How can a small protein grip a surface where greasy side chains lie among acids and exposed backbone? This site on the enamine deaminase RidA from Sordariomycetes mixes valines and a phenylalanine with aspartates, a glutamate and polar loops. Covering nonpolar groups is generally favorable, but polar groups stripped of water need new partners.

The target sequence is: MAHLQYFTYPDFGVVLGDQSYYSQAVRIGDRIECSGQGGWDPTSGEISTDLAAEVERAFANVELALKTAGGQGWSQVYKVNLFYLELTEELGSVWRETMAKWCPDHRPILTATAAASLAVPGMHVEIEVAADLAAGGTSQSTIR

The starting design is an 84-residue minibinder: SAVRRQVKIILRMARRMARGNARDRRAFRALRRFLYRALRLAADDDVNYEDEIEVPFSSGTTAHAKFVRKRRRPPFLMFYMRKR

Computed backbone of the complex, before any changes:
């Protein structure tokens, strides 16, 4: 793909990409698409055993992947795929609170799907997003 | 070369975990020995080899690495950290 740029955040992102032959994000014109992000610490690879902390880290990793690809983060996300092992009341509550925190000004479209397993041991959730670089509008260089 | 890049990064990540006490330094050295063996075997396309290691750190985190070398196939190194 001569016109597509692929991006990988450092440390654990490179480790994952090397072991599974993939990139964290791709830029396609005015869009960014990201590989599914789990709750791993990007510098150590550790996943918390606390669900809320795991989900918060997964959201932070989505933002890291988007910013690595030149985006602004969650403000530009229009589509979310959530993969989970078990849909509990706790996960539903944590999800809603975390989405509201990271996306206070809009509500992306969402698909949520149960998975039998996730790729990195310790994962309970995985978040795949697509973003539009024209969206969001904060901190952009629109004033010249 | 991919294995070489992986080993460098993994050791940097694990060294951060091993600061501060002798137990964690011993854990780091065990992981380093495994990874350097993997690196040597990655350069040899005429050997079959598979091994894995789990290395607990005092924080409660365990490093897990698996290396697979099949004749005439690319080497494979997998790594992750999990908390107990």

Every structure and binding effect here comes from computation, and only experiments could confirm them.

At the start, the binder's first helix lays I9 and I10 against target V15 and M13 against target F12, while its R5, R12 and R16 pair with the target's aspartates. The binder's third strand runs past target Q19, P121, G45 and E46.

## Variant 1: E52K/V68T

What happens when E52K reverses a charge on the binder's first strand and V68T adds a hydroxyl to its second?

Prediction: Computed binding goes up, and this becomes the running best. Neither position holds a steady contact with the target before or after, and binder K83 stops packing against target E46. The contacts do not explain the gain, although extra positive charge may suit an acidic site.

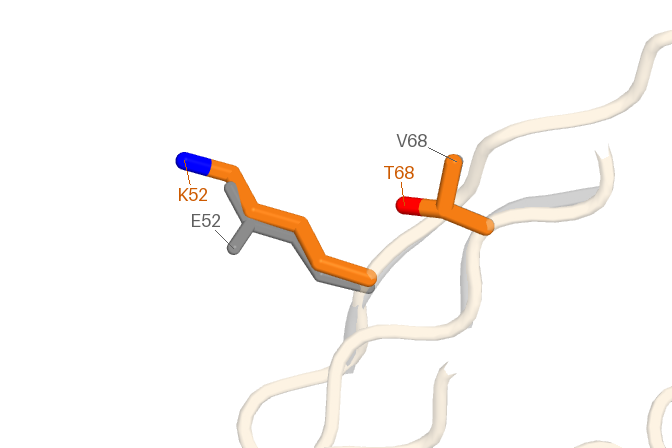
E52K/V68T, with old side chains gray and new ones orange; target residues, blue in close-ups, are too distant to appear here. Dashes in these pictures mark polar contacts in a single prediction; the text counts only contacts that most of the models share.

## Variant 2: V3L/S59N

Does it help to enlarge two binder side chains, with V3L in the first helix and S59N in a loop?

Prediction: This is a poorer predicted binder, and it is set aside. Old and new residues alike lack lasting contact with the target, so the interface offers no explanation.

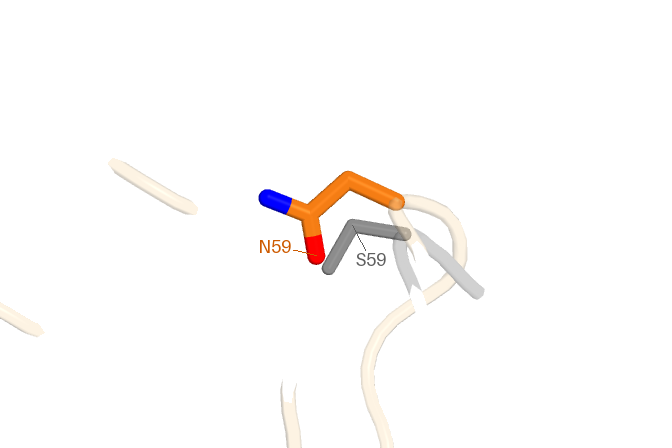
S59N, with no target residue near enough to draw.

## Variant 3: Q6S/F79S

What if serine goes into both the binder's first helix and its third strand, as Q6S/F79S?

Prediction: A large predicted loss follows. In the running best, binder Q6 rests against target D18, while binder F79 covers target V15 and makes a backbone hydrogen bond to target Q19. The variant cannot be placed reliably on the target. Serine retains a backbone but cannot replace a ring's nonpolar surface, a plausible cause, though Q6S may contribute.

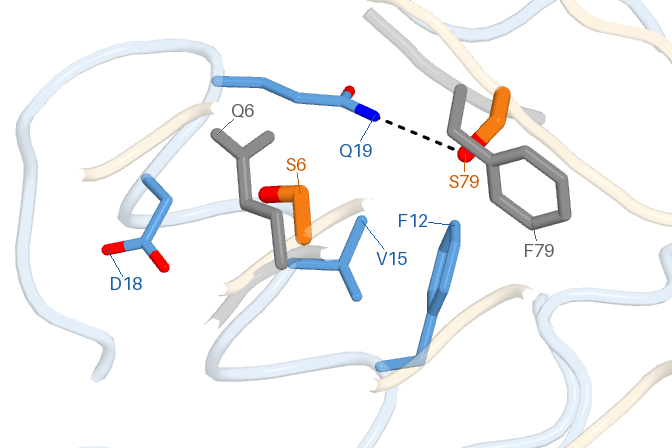
Q6S/F79S beside target F12, V15, D18 and Q19.

## Variant 4: Q6M/M17S/R32E

How does the binder fare with Q6M/M17S in its first helix and R32E in its second?

Prediction: It is a better predicted binder, and all three mutations join the running best. Where binder Q6 met target D18, M6 lies against both D18 and Q19. Its flexible, nonpolar chain may suit the carbon stems of these polar residues. Binder M17 only grazed target E46, and S17 has no stable contact in this model; neither has position 32, before or after. The credit cannot be divided.

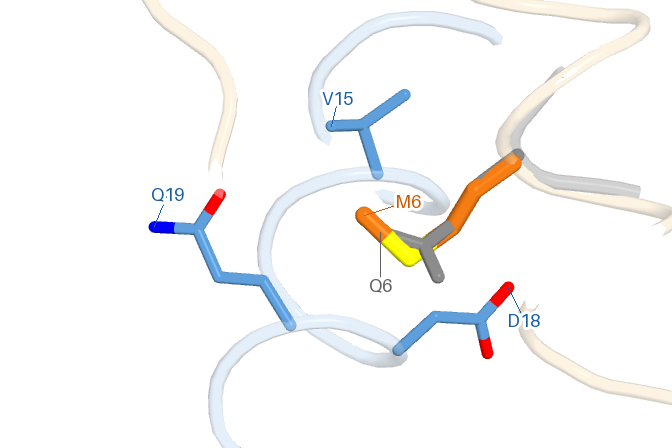
Q6M with target V15, D18 and Q19.

## Variant 5: K8P/V47A

What comes of K8P/V47A, which puts proline in the binder's first helix and trims a loop residue?

Prediction: The result is a predicted gain, and both mutations are carried forward. Neither position engages the target steadily in either form. Elsewhere, binder M13 now reaches target D11, while binder T61 loses its hydrogen bond to target E46 and binder M78 leaves target Q19. Proline usually disturbs a helix and might adjust how this one sits, but the contacts give no clear cause.

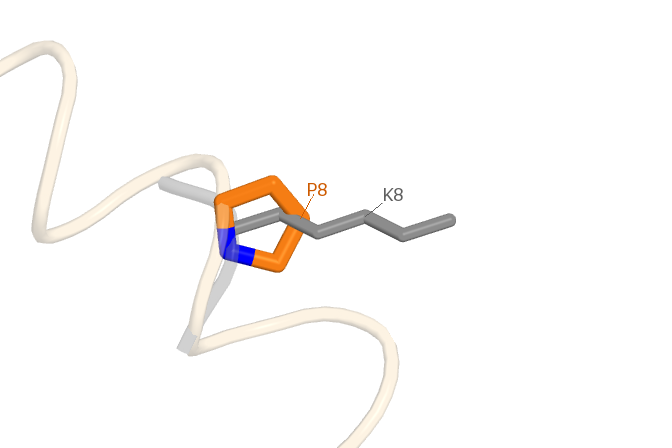
K8P, too far from the target for any of its residues to be shown.

## Variant 6: M13F/M81F

Can aromatic rings replace methionines in the binder's first helix and third strand, through M13F/M81F?

Prediction: Computed binding falls sharply. Binder F13 keeps methionine's contacts with target D11, F12, T43 and S44 and adds G45; binder F81 adds target S44 to G45 and E46. Yet binder I10 and F79 both lose target V15, even as M6 gains it. The rigid rings may displace the binder, so touching more residues locally need not mean a better fit.

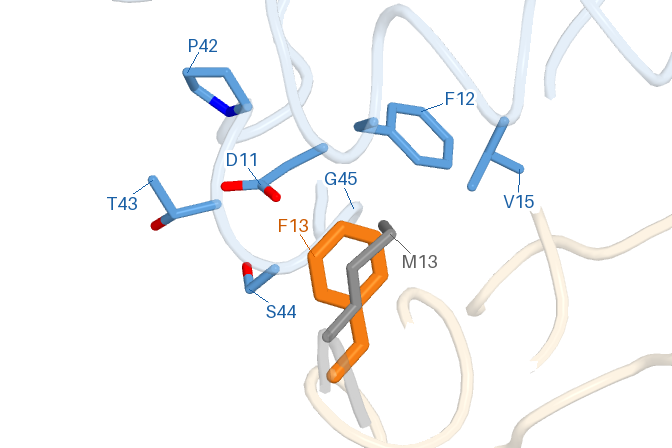
M13F among target D11, F12, V15, T43, S44 and G45.

## Variant 7: M6Y/I10L

Suppose the binder's first helix takes M6Y/I10L, gaining a ring and moving a branch. Which way does binding go?

Prediction: This is a much poorer predicted binder. Binder M6 had lain along target D18 and Q19, and binder I10 against target V15; now no dependable bound arrangement emerges. Tyrosine's bulk or leucine's different shape could spoil the fit.

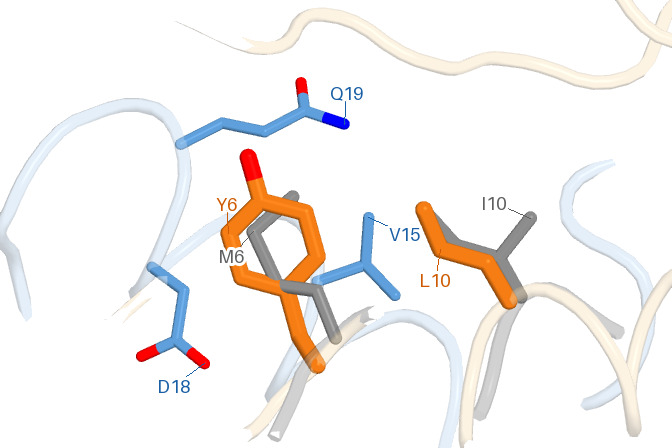
M6Y/I10L near target V15, D18 and Q19.

## Variant 8: R19K/K83R

Are lysine and arginine interchangeable in R19K/K83R, in a binder loop and the third strand?

Prediction: Computed binding is essentially unchanged, and the running best stays. Binder position 19 has no steady partner either way. Binder K83 leaned on target T49, whereas R83 forms a salt bridge with target E46. That may be an even trade, since an exposed ion pair competes with water.

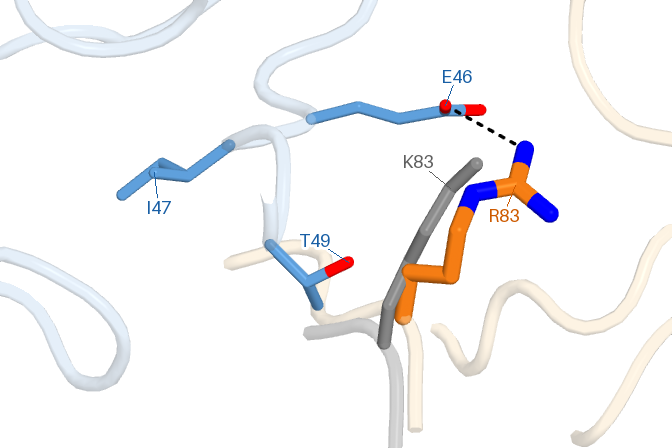
K83R alongside target E46, I47 and T49.

## Variant 9: M6Q/S17M

What if M6Q/S17M restores two starting residues to the binder's first helix?

Prediction: Computed binding goes down. Binder Q6 keeps target D18 but loses Q19. Binder S17, which in the running best now hydrogen-bonds to target E46, gives way to a methionine against target S44. Binder T61 regains its bond to target E46, and binder F76 and M78 settle on target Q19, apparently without compensating. This supports M6 and S17 as a pair without separating them.

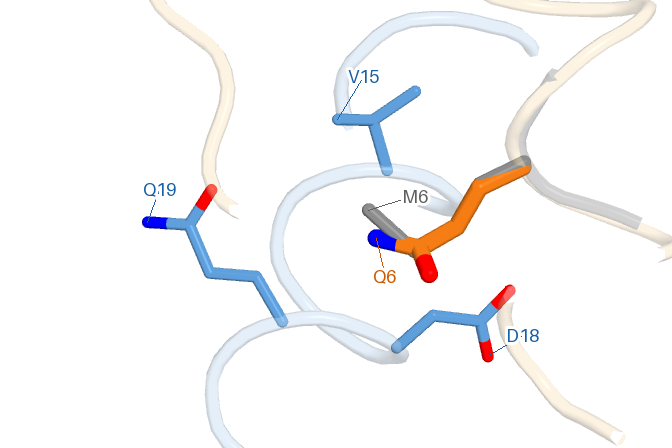
M6Q next to target V15, D18 and Q19.

## Variant 10: I10V/L77F

How does I10V/L77F do, shrinking a side chain in the binder's first helix and enlarging one in its third strand?

Prediction: It brings a predicted loss. Binder V10 still meets target V15, which binder M6 now touches too, and F77 only brushes target Q19, as L77 did. Valine may fill the space less completely than isoleucine, but the contacts leave the cause open.

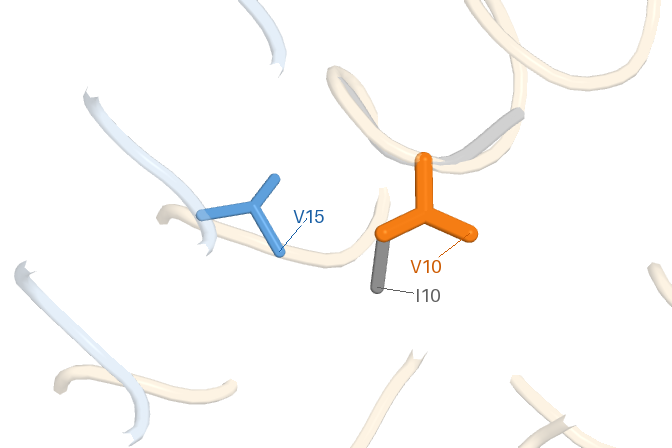
I10V facing target V15.

## Variant 11: I10M/R12L

What does I10M/R12L do, making the binder's first helix more nonpolar?

Prediction: The predicted loss is large. Binder R12 formed a salt bridge with target D11, whereas L12 finds no lasting partner. Binder M10 keeps isoleucine's contact with target V15, but binder F79 loses that valine and binder M13 loses target D11. Both the missing charge pair and the disturbed packing are likely contributors.

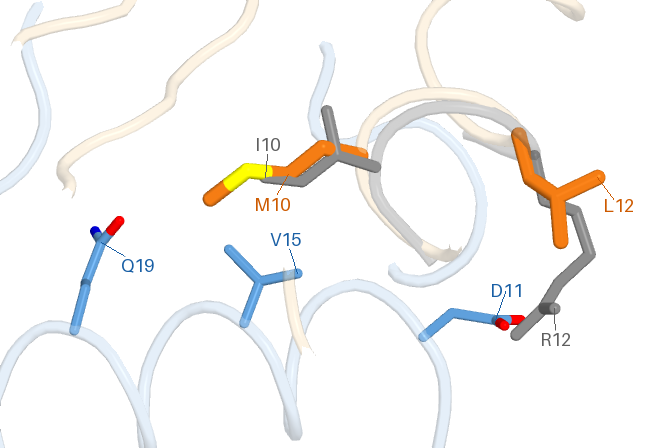
I10M/R12L with target D11, V15 and Q19.

## Variant 12: S17L/M81F

Do the larger nonpolar side chains of S17L/M81F suit the binder's first helix and third strand?

Prediction: Computed binding drops steeply. Binder L17 merely skims target E46, without serine's hydrogen bond, although binder T61 picks one up. Binder F81 adds target S44 to G45 and E46, while binder F79 loses target V15 and binder M13 loses target D11. Both variants containing M81F pull F79 off that valine, which casts suspicion on the ring without isolating it.

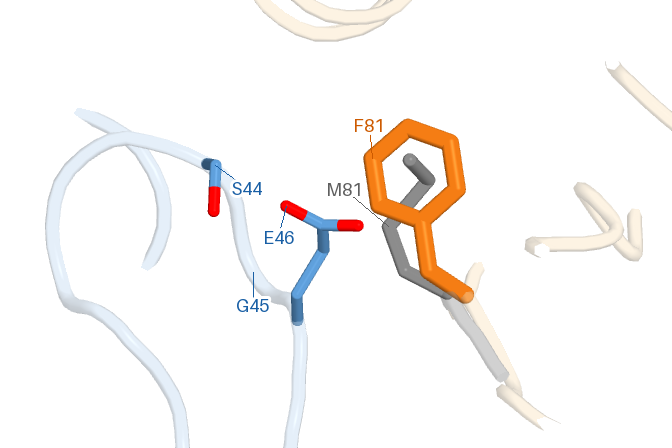
M81F against target S44, G45 and E46.

## Variant 13: T61V/Y80Q

What follows when T61V/Y80Q removes a hydroxyl from the binder's second strand and a ring from its third?

Prediction: The variant is a far poorer predicted binder. Binder position 61 still touches target E46, and binder position 80 still touches target P121, so the partners alone do not explain it. Aromatic rings often stack well on proline, which glutamine may imitate poorly, and valine cannot offer an acid a side-chain hydrogen bond.

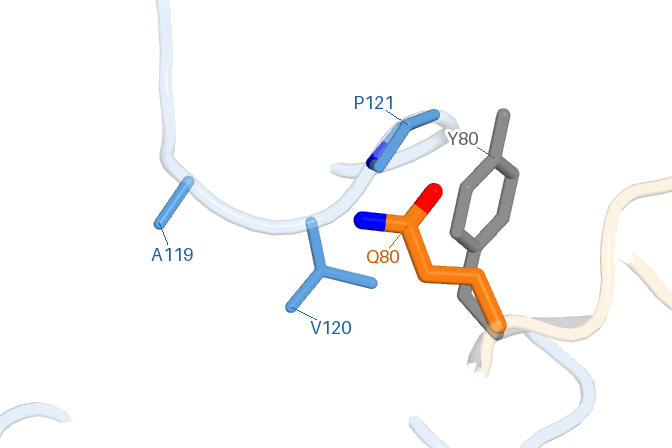
Y80Q beside target A119, V120 and P121.

## Variant 14: M6E/T61D

What about acids in the binder's first helix and second strand, introduced by M6E/T61D?

Prediction: There is a large predicted loss, and the binder's placement becomes uncertain. Binder M6 sat against target D18 and Q19, and binder T61 against target E46. Each new carboxylate would therefore face a target acid, making repulsion a reasonable inference.

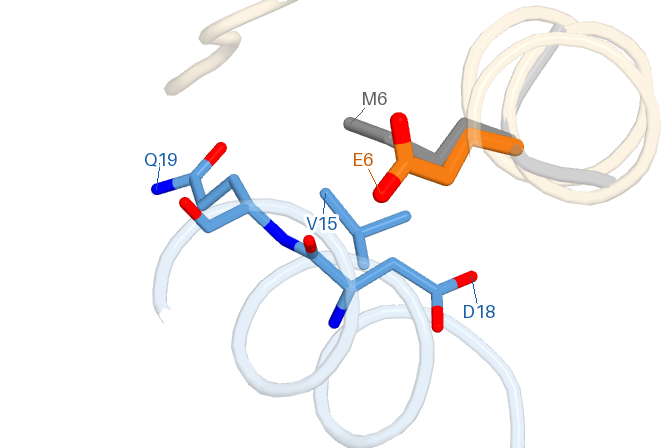
M6E, with the variant laid onto the earlier design's pose, near target V15, D18 and Q19.

## Variant 15: M13H/S17D/F76Q

How does the binder respond to more polar residues, M13H/S17D in the first helix and F76Q in the third strand?

Prediction: Computed binding is far weaker, with no trustworthy model of the complex. Binder M13 had nestled among target D11, F12, T43 and S44, where histidine may fit badly. Binder D17 would put a negative charge where serine bonded to target E46. Binder F76 hardly reached target Q19, though its replacement could matter to the fold.

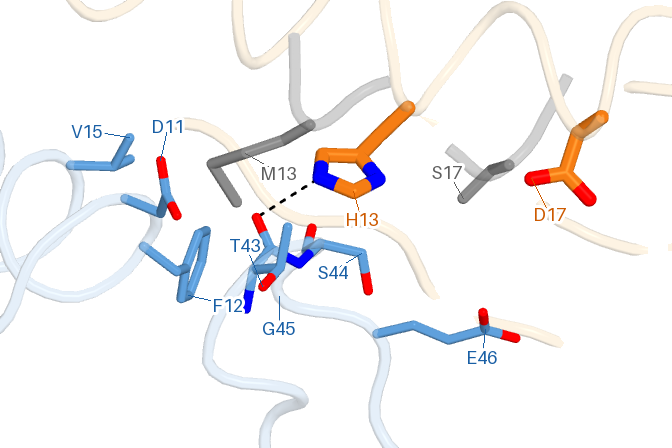
M13H/S17D among target D11, F12, T43, S44 and E46.

## Variant 16: R5G/R82M

What is the effect of replacing arginines in the binder's first helix and third strand with R5G/R82M?

Prediction: Computed binding declines greatly. Binder R5 lay against target V14 and paired with target D18, and G5 does neither. Binder M82 retains arginine's contact with target P121, and binder T61 gains a hydrogen bond to target E46. The lost contacts point toward R5G, which may also loosen the helix, but R82M cannot be excluded.

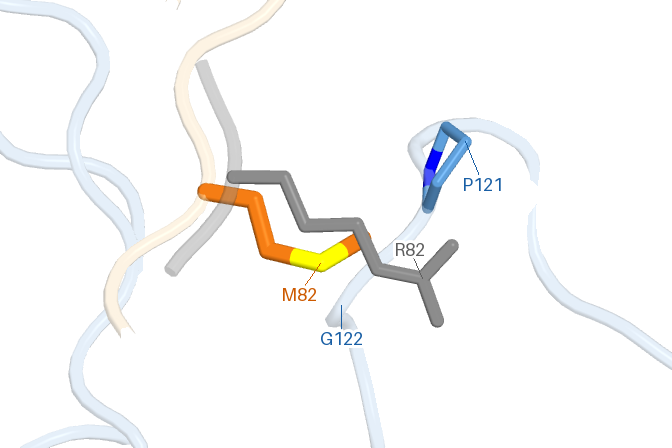
R82M by target P121 and G122.

## What this target wants

The overall best is variant 5, a far better predicted binder than the start, with a confidently modelled interface. It carries Q6M/K8P/M17S/R32E/V47A/E52K/V68T.

Its sequence is: SAVRRMVPIILRMARRSARGNARDRRAFRALERFLYRALRLAADDDANYEDKIEVPFSSGTTAHAKFTRKRRRPPFLMFYMRKR

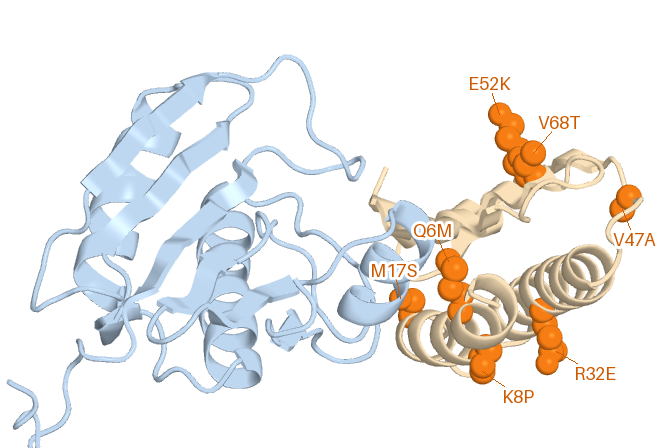
The whole final complex, with the target pale blue, the binder pale orange and side chains that differ from the start as orange spheres.

Along the binder's first helix, the predictions favor nonpolar packing bordered by partners for the target's acids. Flexible M6 lies along target D18 and Q19, I9 and I10 cover target V15, and M13 fits between target F12 and the loop at T43 and S44. Around them, binder R5 pairs with target D18, R12 pairs with target D11, R16 bonds to the backbone of target T43, and the small hydroxyl side chain of S17 bonds to target E46.

On the binder's strands, they favor aromatic F79 over target V15, with its backbone bond to target Q19, aromatic Y80 on target P121, pliable M81 over target G45 and E46, and neutral, polar T61 beside that glutamate.

Because the mutations came in groups, and some gains arose away from the interface, preferences at single positions remain inferences. With that caution, the predictions argue against acids at binder positions 6, 17 and 61, rings at 6, 13 and 81, reshaping I10, and giving up the arginines at 5 and 12 or the aromatics at 79 and 80.